Designing a minibinder against an N-acetyltransferase domain-containing protein

The target was an N-acetyltransferase domain-containing protein, possibly a single domain of it. Its site comprised an exposed beta strand with the neighbouring helix and loops.

Target sequence: MIKLEILNLNSDELKIFKKDMREAFQKGAESEFENLDFEILPEEDINKSLETKGAIAYKAVMNNEIVGGAIVVIDELTQHNHLDFLYVKYSIQGKGIGKFIWSEIEKKHPNTKVWETVIPYFEKRNIHFYVNLCKFSIVEFFYPSHEEENILNDMMGNGYLFRFEKVIKR

Starting minibinder, 85 residues: DDDDVFQLRIVILYPSGNEEIFFLFFLSPDTDEFELILRRPPAEDGLDLFTGFVDVTLYRNGVPIHSERVFQDNGEPVRVRLPFN

Modelled complex:
Amino acid sequence: MIKLEILNLNSDELKIFKKDMREAFQKGAESEFENLDFEILPEEDINKSLETKGAIAYKAVMNNEIVGGAIVVIDELTQHNHLDFLYVKYSIQGKGIGKFIWSEIEKKHPNTKVWETVIPYFEKRNIHFYVNLCKFSIVEFFYPSHEEENILNDMMGNGYLFRFEKVIKR
Amino acid sequence: DDDDVFQLRIVILYPSGNEEIFFLFFLSPDTDEFELILRRPPAEDGLDLFTGFVDVTLYRNGVPIHSERVFQDNGEPVRVRLPFN
């Protein structure tokens, strides 16, 4: 049985949470690109997300083990909320855990009017997950002003991005 | 519509004559259309110049059902309406 719980940021679990998140993103990118020699998700980006006003970190726990998690940012005034990161531990992927995590987040934030997330184009499995499985809508495509921006910008999320929204109908 | 596979194709036609092509596949939309915003993030060097065209095509089960070319310069983001029918 999997439970979604708030991650205590002062606990020893934060270190494992960050490590597993970084690994999941890194391995996902390595399945699409050969010879990656840089970090897809630097720890600093996770830290910036956690330090954002309204940020909540969730851990997914199965058999007393963290198997995945997410970071969301809740705007209590507007209820236009953002999903910053969602991961499933690399060793356990393919068992529907990601969809469970997202479904539980929606249940925990029933006042949400709109969920938003931004995904780099190169993360095609994440795009499939959000659009096809979680039913987000494609809203916006970002592209650079200069064609000289290289594949590294895409892999770091600076180049070609999609913004997705899920409007919650009540 | 439950079995339909949609493909969004975006082609950026840069002033150099170079093209960048993007594809996204998705299933069963819950609306009759969507509006796609085409936006450039600010360039870090302060020279945020783009003048060119963007082609947007929507396919249903491999058949194009909407195709549009829009002009993009350094002005406002461009909005494209993409019907699913």

The target's strand ran from Ile138 to Tyr143, and the binder's third strand paired with it. Each mutant was ranked against the reference, meaning the best design so far, initially the starting sequence. All structures and binding outcomes were computed, and none was measured experimentally.

The first substitution, p.Leu38His, replaced a leucine in the binder's third strand that rested against target Phe141. Relative to the reference, it was predicted to strongly disfavor complex formation. The mutant could not be placed reliably on the target, perhaps because polar histidine was a poor partner for the phenyl ring.

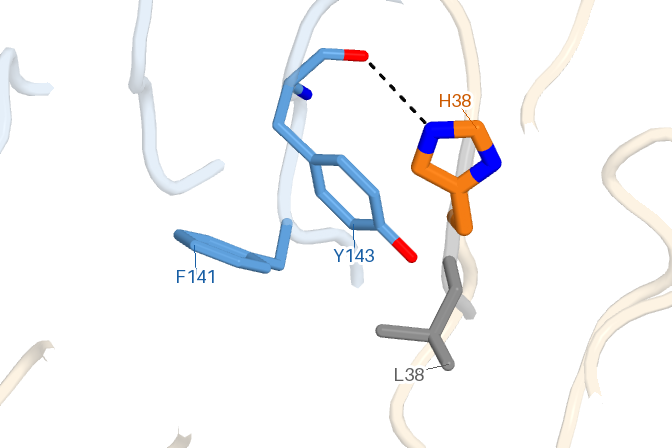
The substitution p.Leu38His, with the old side chain gray, the new one orange, and target Phe141 and Tyr143 blue. Throughout, dashed lines are the polar contacts of just the one model drawn; the discussion ignores those that don't recur across predictions.

In p.Leu38Asp, the same leucine beside target Phe141 became aspartate. Computationally, this mutant bound unfavorably compared with the reference. Its placement was also uncertain. Together, the two results suggested that this position needed a nonpolar side chain, since burying a polar group costs it its interactions with water.

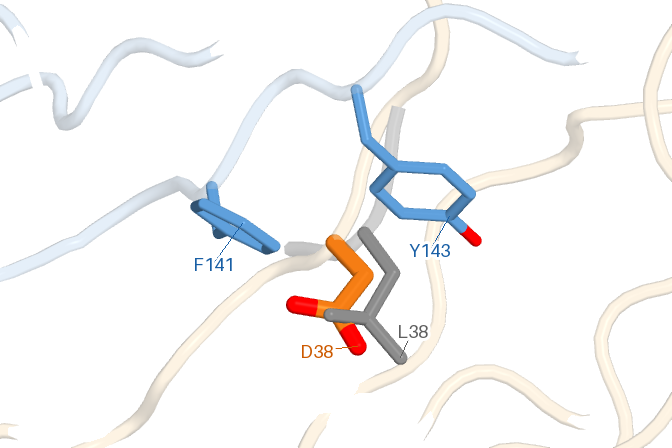
The substitution p.Leu38Asp with target Phe141 and Tyr143.

The substitution p.Asp48Leu removed a binder loop aspartate that hydrogen-bonded to target Ser145. Following it, the complex showed impaired predicted binding. No dependable arrangement emerged, but a leucine side chain cannot form that bond and probably suited this polar spot less well.

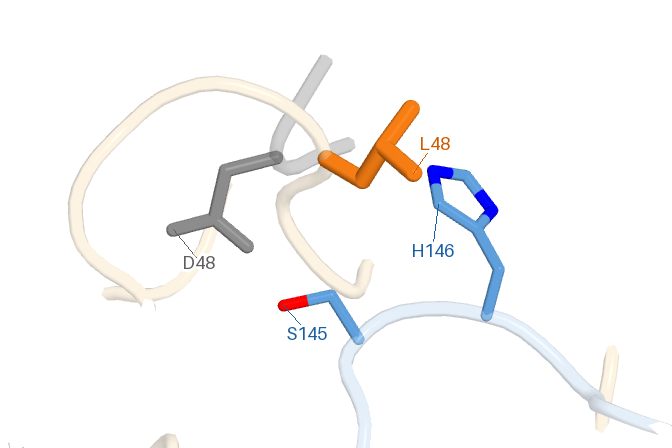
The substitution p.Asp48Leu with target Ser145 and His146.

The substitution p.Arg39Glu reversed a charge in the third strand. The arginine had formed a salt bridge with target Glu140, lain against Phe142, and paired its backbone with Phe141 and Tyr143. The mutant was predicted to be a far worse binder than the reference. Its contacts could not be assigned with confidence, although repulsion between the new glutamate and target Glu140 was a likely cause.

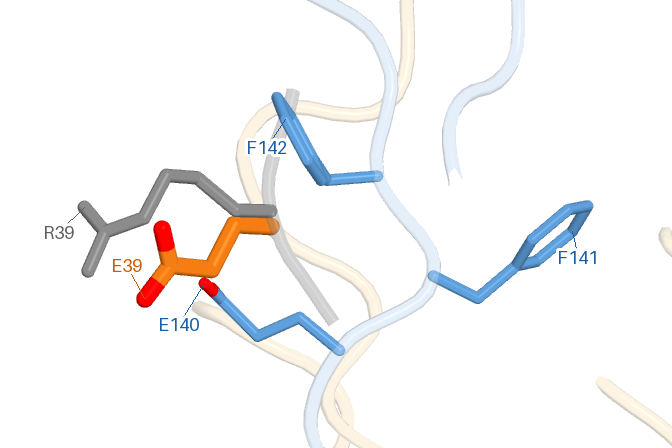
The substitution p.Arg39Glu with target Glu140, Phe141 and Phe142.

On the same strand, p.Ile37Tyr replaced an isoleucine that touched target Glu140 and shared backbone hydrogen bonds with Val139 and Phe141. The modelled mutant performed worse than the reference. Tyrosine kept all these contacts, while binder Tyr14 lost touch with target His146. That small difference did not clearly explain the result.

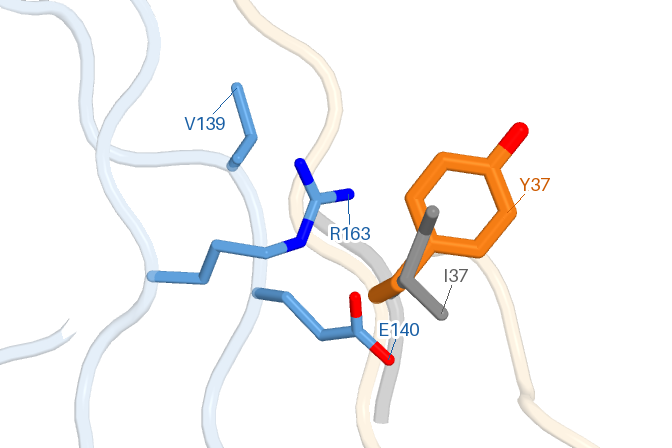
The substitution p.Ile37Tyr with target Val139, Glu140 and Arg163.

In the first strand, p.Leu8His replaced a leucine lying against target Ile138. In the prediction, it seemed to greatly disfavor complex formation relative to the reference. No trustworthy docking was obtained. As at binder position 38, a polar ring had probably disrupted a hydrophobic contact.

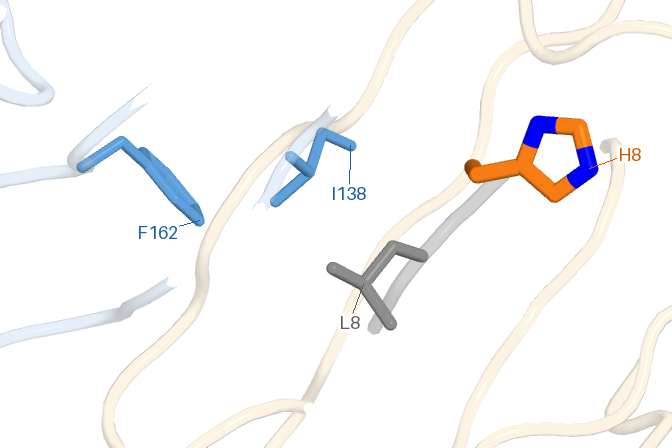
The p.Leu8His mutant overlaid on the earlier design's pose, with target Ile138 and Phe162.

The substitution p.Phe34Ile changed a third-strand phenylalanine that also touched target Ile138. Computationally, the mutant bound favorably compared with the reference, and it became the new reference. Isoleucine kept the contact, while a few binder contacts with target Ser145 and His146 disappeared. The contacts did not explain the gain, though isoleucine's preference for strands may have helped.

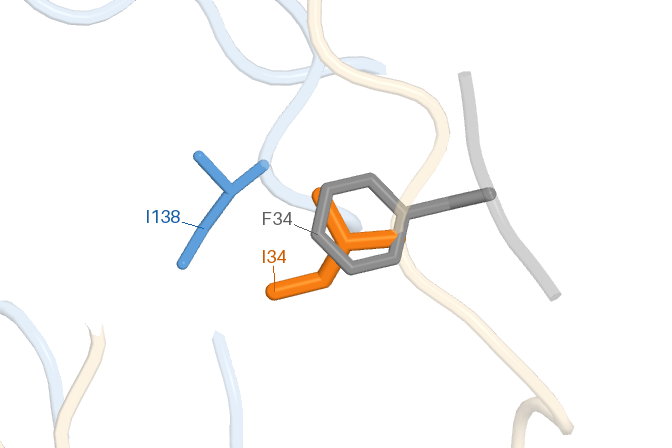
The substitution p.Phe34Ile with target Ile138.

The substitution p.Leu27Gly removed the side chain of a loop leucine that leaned on target His128 and Asn132 and bonded to Asn132 through its backbone. The complex showed essentially unchanged predicted binding, so the reference stayed. Glycine retained only the backbone hydrogen bond, suggesting that the side chain had contributed little.

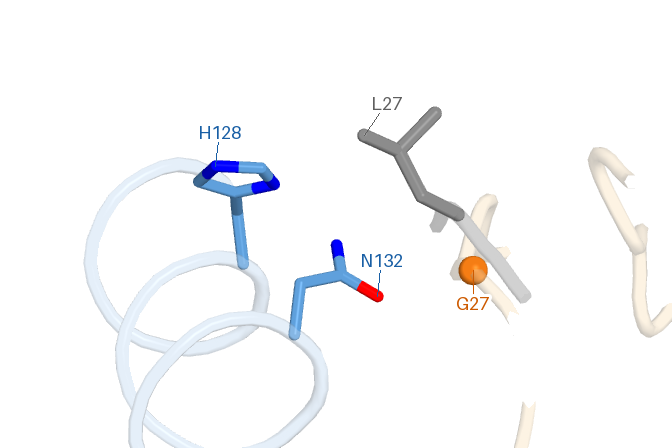
The substitution p.Leu27Gly with target His128 and Asn132.

In the second strand, p.Phe23Asp replaced a phenylalanine whose contact was a backbone hydrogen bond to target Tyr121. The mutant was predicted to be a better binder than the reference, and Asp23 was carried forward with Ile34. The backbone bond persisted. Among other shifts, binder Tyr14 replaced binder Glu20 in bonding to target Tyr160, and binder Leu24 reached target Ile138. Aspartate may have complemented the nearby target Lys124, although no salt bridge was seen.

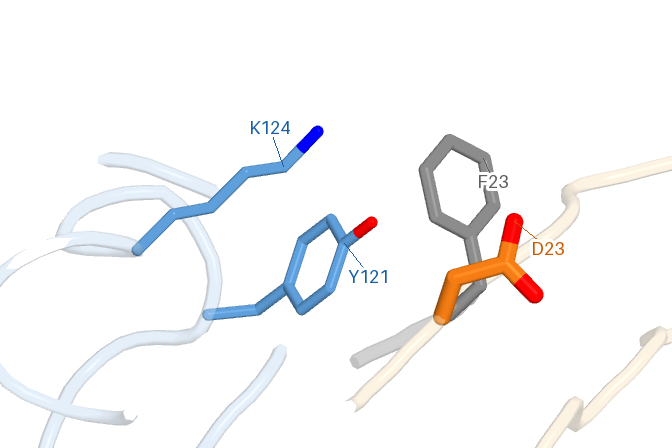
The substitution p.Phe23Asp with target Tyr121 and Lys124.

The substitution p.Val54Ala shortened a fourth-strand valine that touched target Tyr143. The modelled mutant performed worse than the reference. Alanine made no consistent target contact, and binder Arg40 also lost its packing against Tyr143. Hydrogen bonds gained elsewhere apparently did not make up for uncovering that ring.

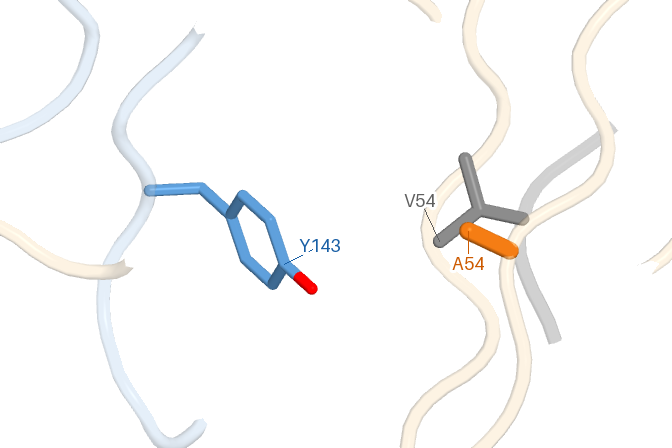
The substitution p.Val54Ala with target Tyr143.

The substitution p.Phe26Pro replaced a second-strand phenylalanine that covered target Val131 and Ile138. Relative to the reference, it was predicted to disfavor complex formation. Proline instead made a backbone hydrogen bond to target Asn132, while binder Leu27 left Asn132 for the vacated hydrophobic pair. Leucine was probably an incomplete stand-in, and proline, which lacks a backbone amide hydrogen, may have distorted the strand.

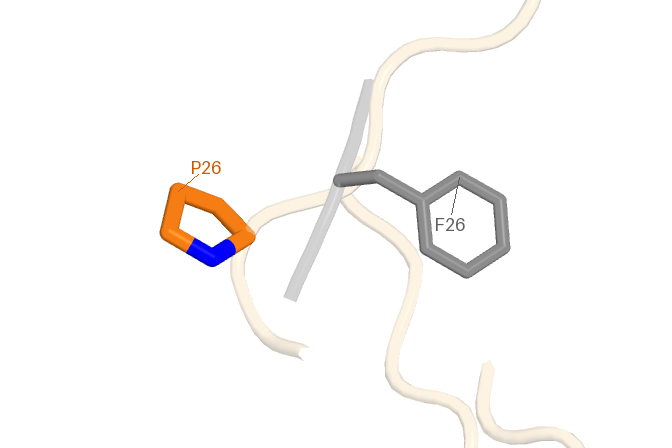
The substitution p.Phe26Pro, with the old binder overlaid on the new pose and no target residue near enough to draw.

The substitution p.Pro41Phe changed a loop proline whose backbone hydrogen-bonded to target Ser145. Following it, the complex showed improved predicted binding, and Phe41 joined the reference. Phenylalanine kept that bond, nestled against target Phe142, Tyr143, Pro144 and Asn158, and added a backbone-to-backbone hydrogen bond with Tyr143. Binder Ile12 and Tyr14 gained contacts too. The likely benefit was twofold: the ring covered more surface, and the freed backbone amide could extend the strand pairing.

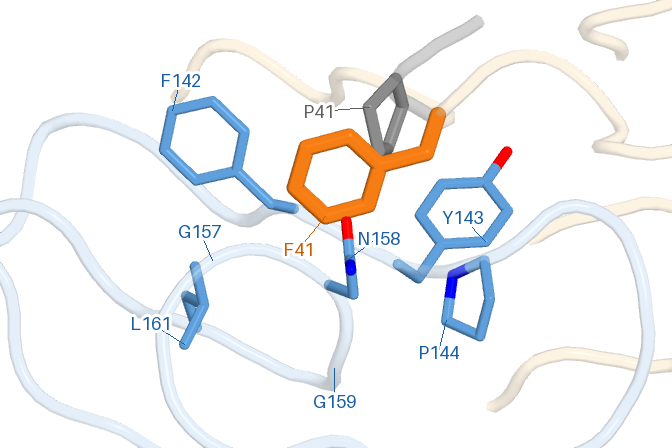
The substitution p.Pro41Phe with target residues including Phe142, Tyr143, Pro144 and Asn158.

In p.Leu36Ile, a third-strand leucine touching target Glu140 was exchanged for its isomer. The mutant was predicted to be a far worse binder than the reference. Isoleucine touched both Val139 and Glu140 of the target. However, binder Ile12 lost target Phe141 and Tyr160, and binder Tyr14 lost its bond to the backbone of target Pro144. Branching closer to the backbone may have shifted the binder in a way that new contacts elsewhere could not offset.

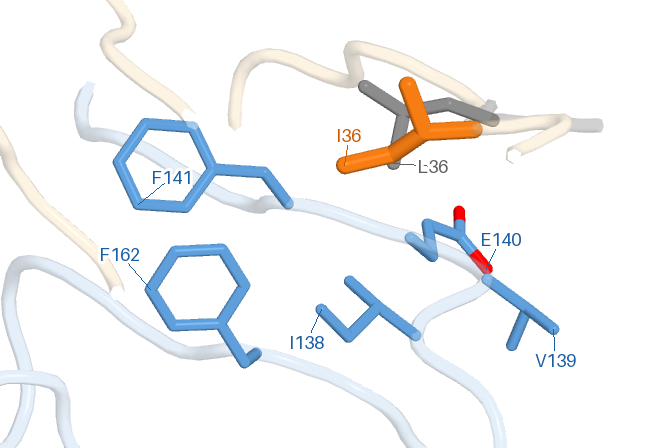
The substitution p.Leu36Ile with target Ile138, Val139, Glu140, Phe141 and Phe162.

The substitution p.Ser16Asn enlarged a loop serine that hydrogen-bonded to target Glu147. The modelled mutant performed far worse than the reference. Asparagine only grazed Glu147, and binder Ile12 and Tyr14 lost the same contacts as in the preceding mutant, although binder Glu20 gained target Tyr160. The spacing probably suited a short hydroxyl side chain better than a longer amide.

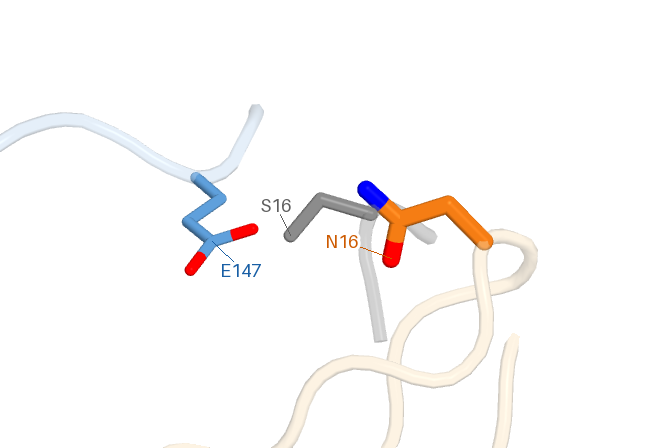
The substitution p.Ser16Asn with target Glu147.

The substitution p.Leu27Asn revisited the loop leucine whose backbone bonded to target Asn132. In the prediction, it seemed to leave complex formation about as favorable as in the reference, and it was not kept. Asparagine preserved the backbone bond and added packing and a side-chain hydrogen bond with Asn132, while binder Ile12 and Tyr14 lost some contacts. As with glycine, side-chain identity appeared to matter little here.

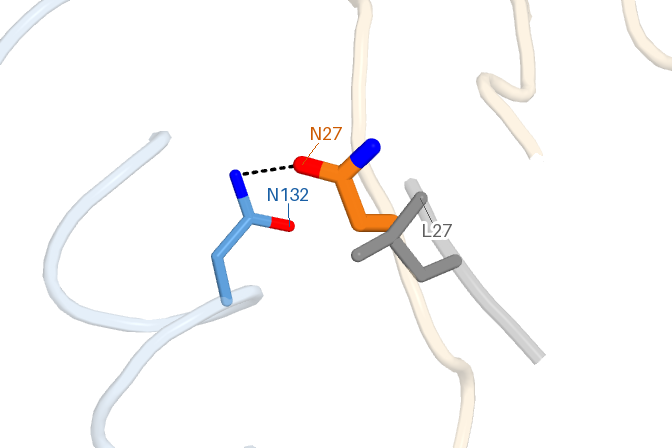
The substitution p.Leu27Asn with target Asn132.

The best design overall carried p.Phe23Asp, p.Phe34Ile and p.Pro41Phe. Its interface was modelled with confidence, and its predicted binding was far better than that of the start.

Final sequence: DDDDVFQLRIVILYPSGNEEIFDLFFLSPDTDEIELILRRFPAEDGLDLFTGFVDVTLYRNGVPIHSERVFQDNGEPVRVRLPFN

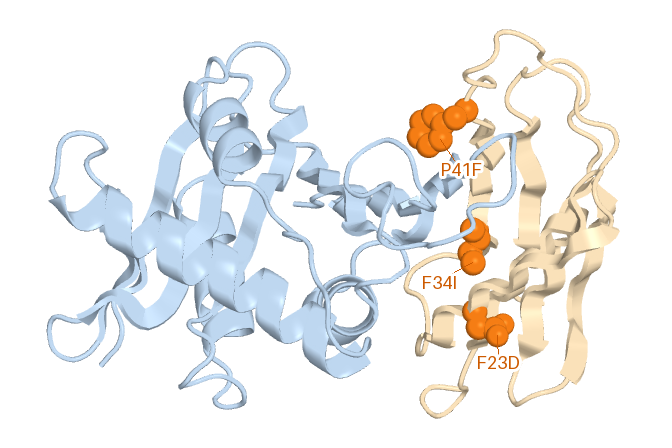
The whole final complex, with the target pale blue, the binder pale orange, and side chains that differ from the start as orange spheres.

Taken together, the predictions favored a binder that paired its backbone with target Val139, Phe141 and Tyr143 through positions 37, 39 and 41. Around this pairing they favored nonpolar cover: binder Leu8 and Phe26 on target Ile138, binder Leu38 on target Phe141, binder Val54 on target Tyr143, and phenylalanine at 41 beside target Phe142 and Pro144. The preferred polar partners were a positive arginine at 39 for target Glu140 and a small serine at 16 for target Glu147. Aspartate was also preferred at binder positions 23 and 48, and isoleucine at 34, although none of these side chains made a clear target contact in the final model.

The predictions argued against polar residues at binder positions 8 and 38, a negative charge at 39, proline at 26, a smaller side chain at 54 and tyrosine at 37. Even conservative changes, to isoleucine at 36 or asparagine at 16, were strongly disfavored, whereas position 27 tolerated both replacements tried, each of which kept its backbone bond to target Asn132.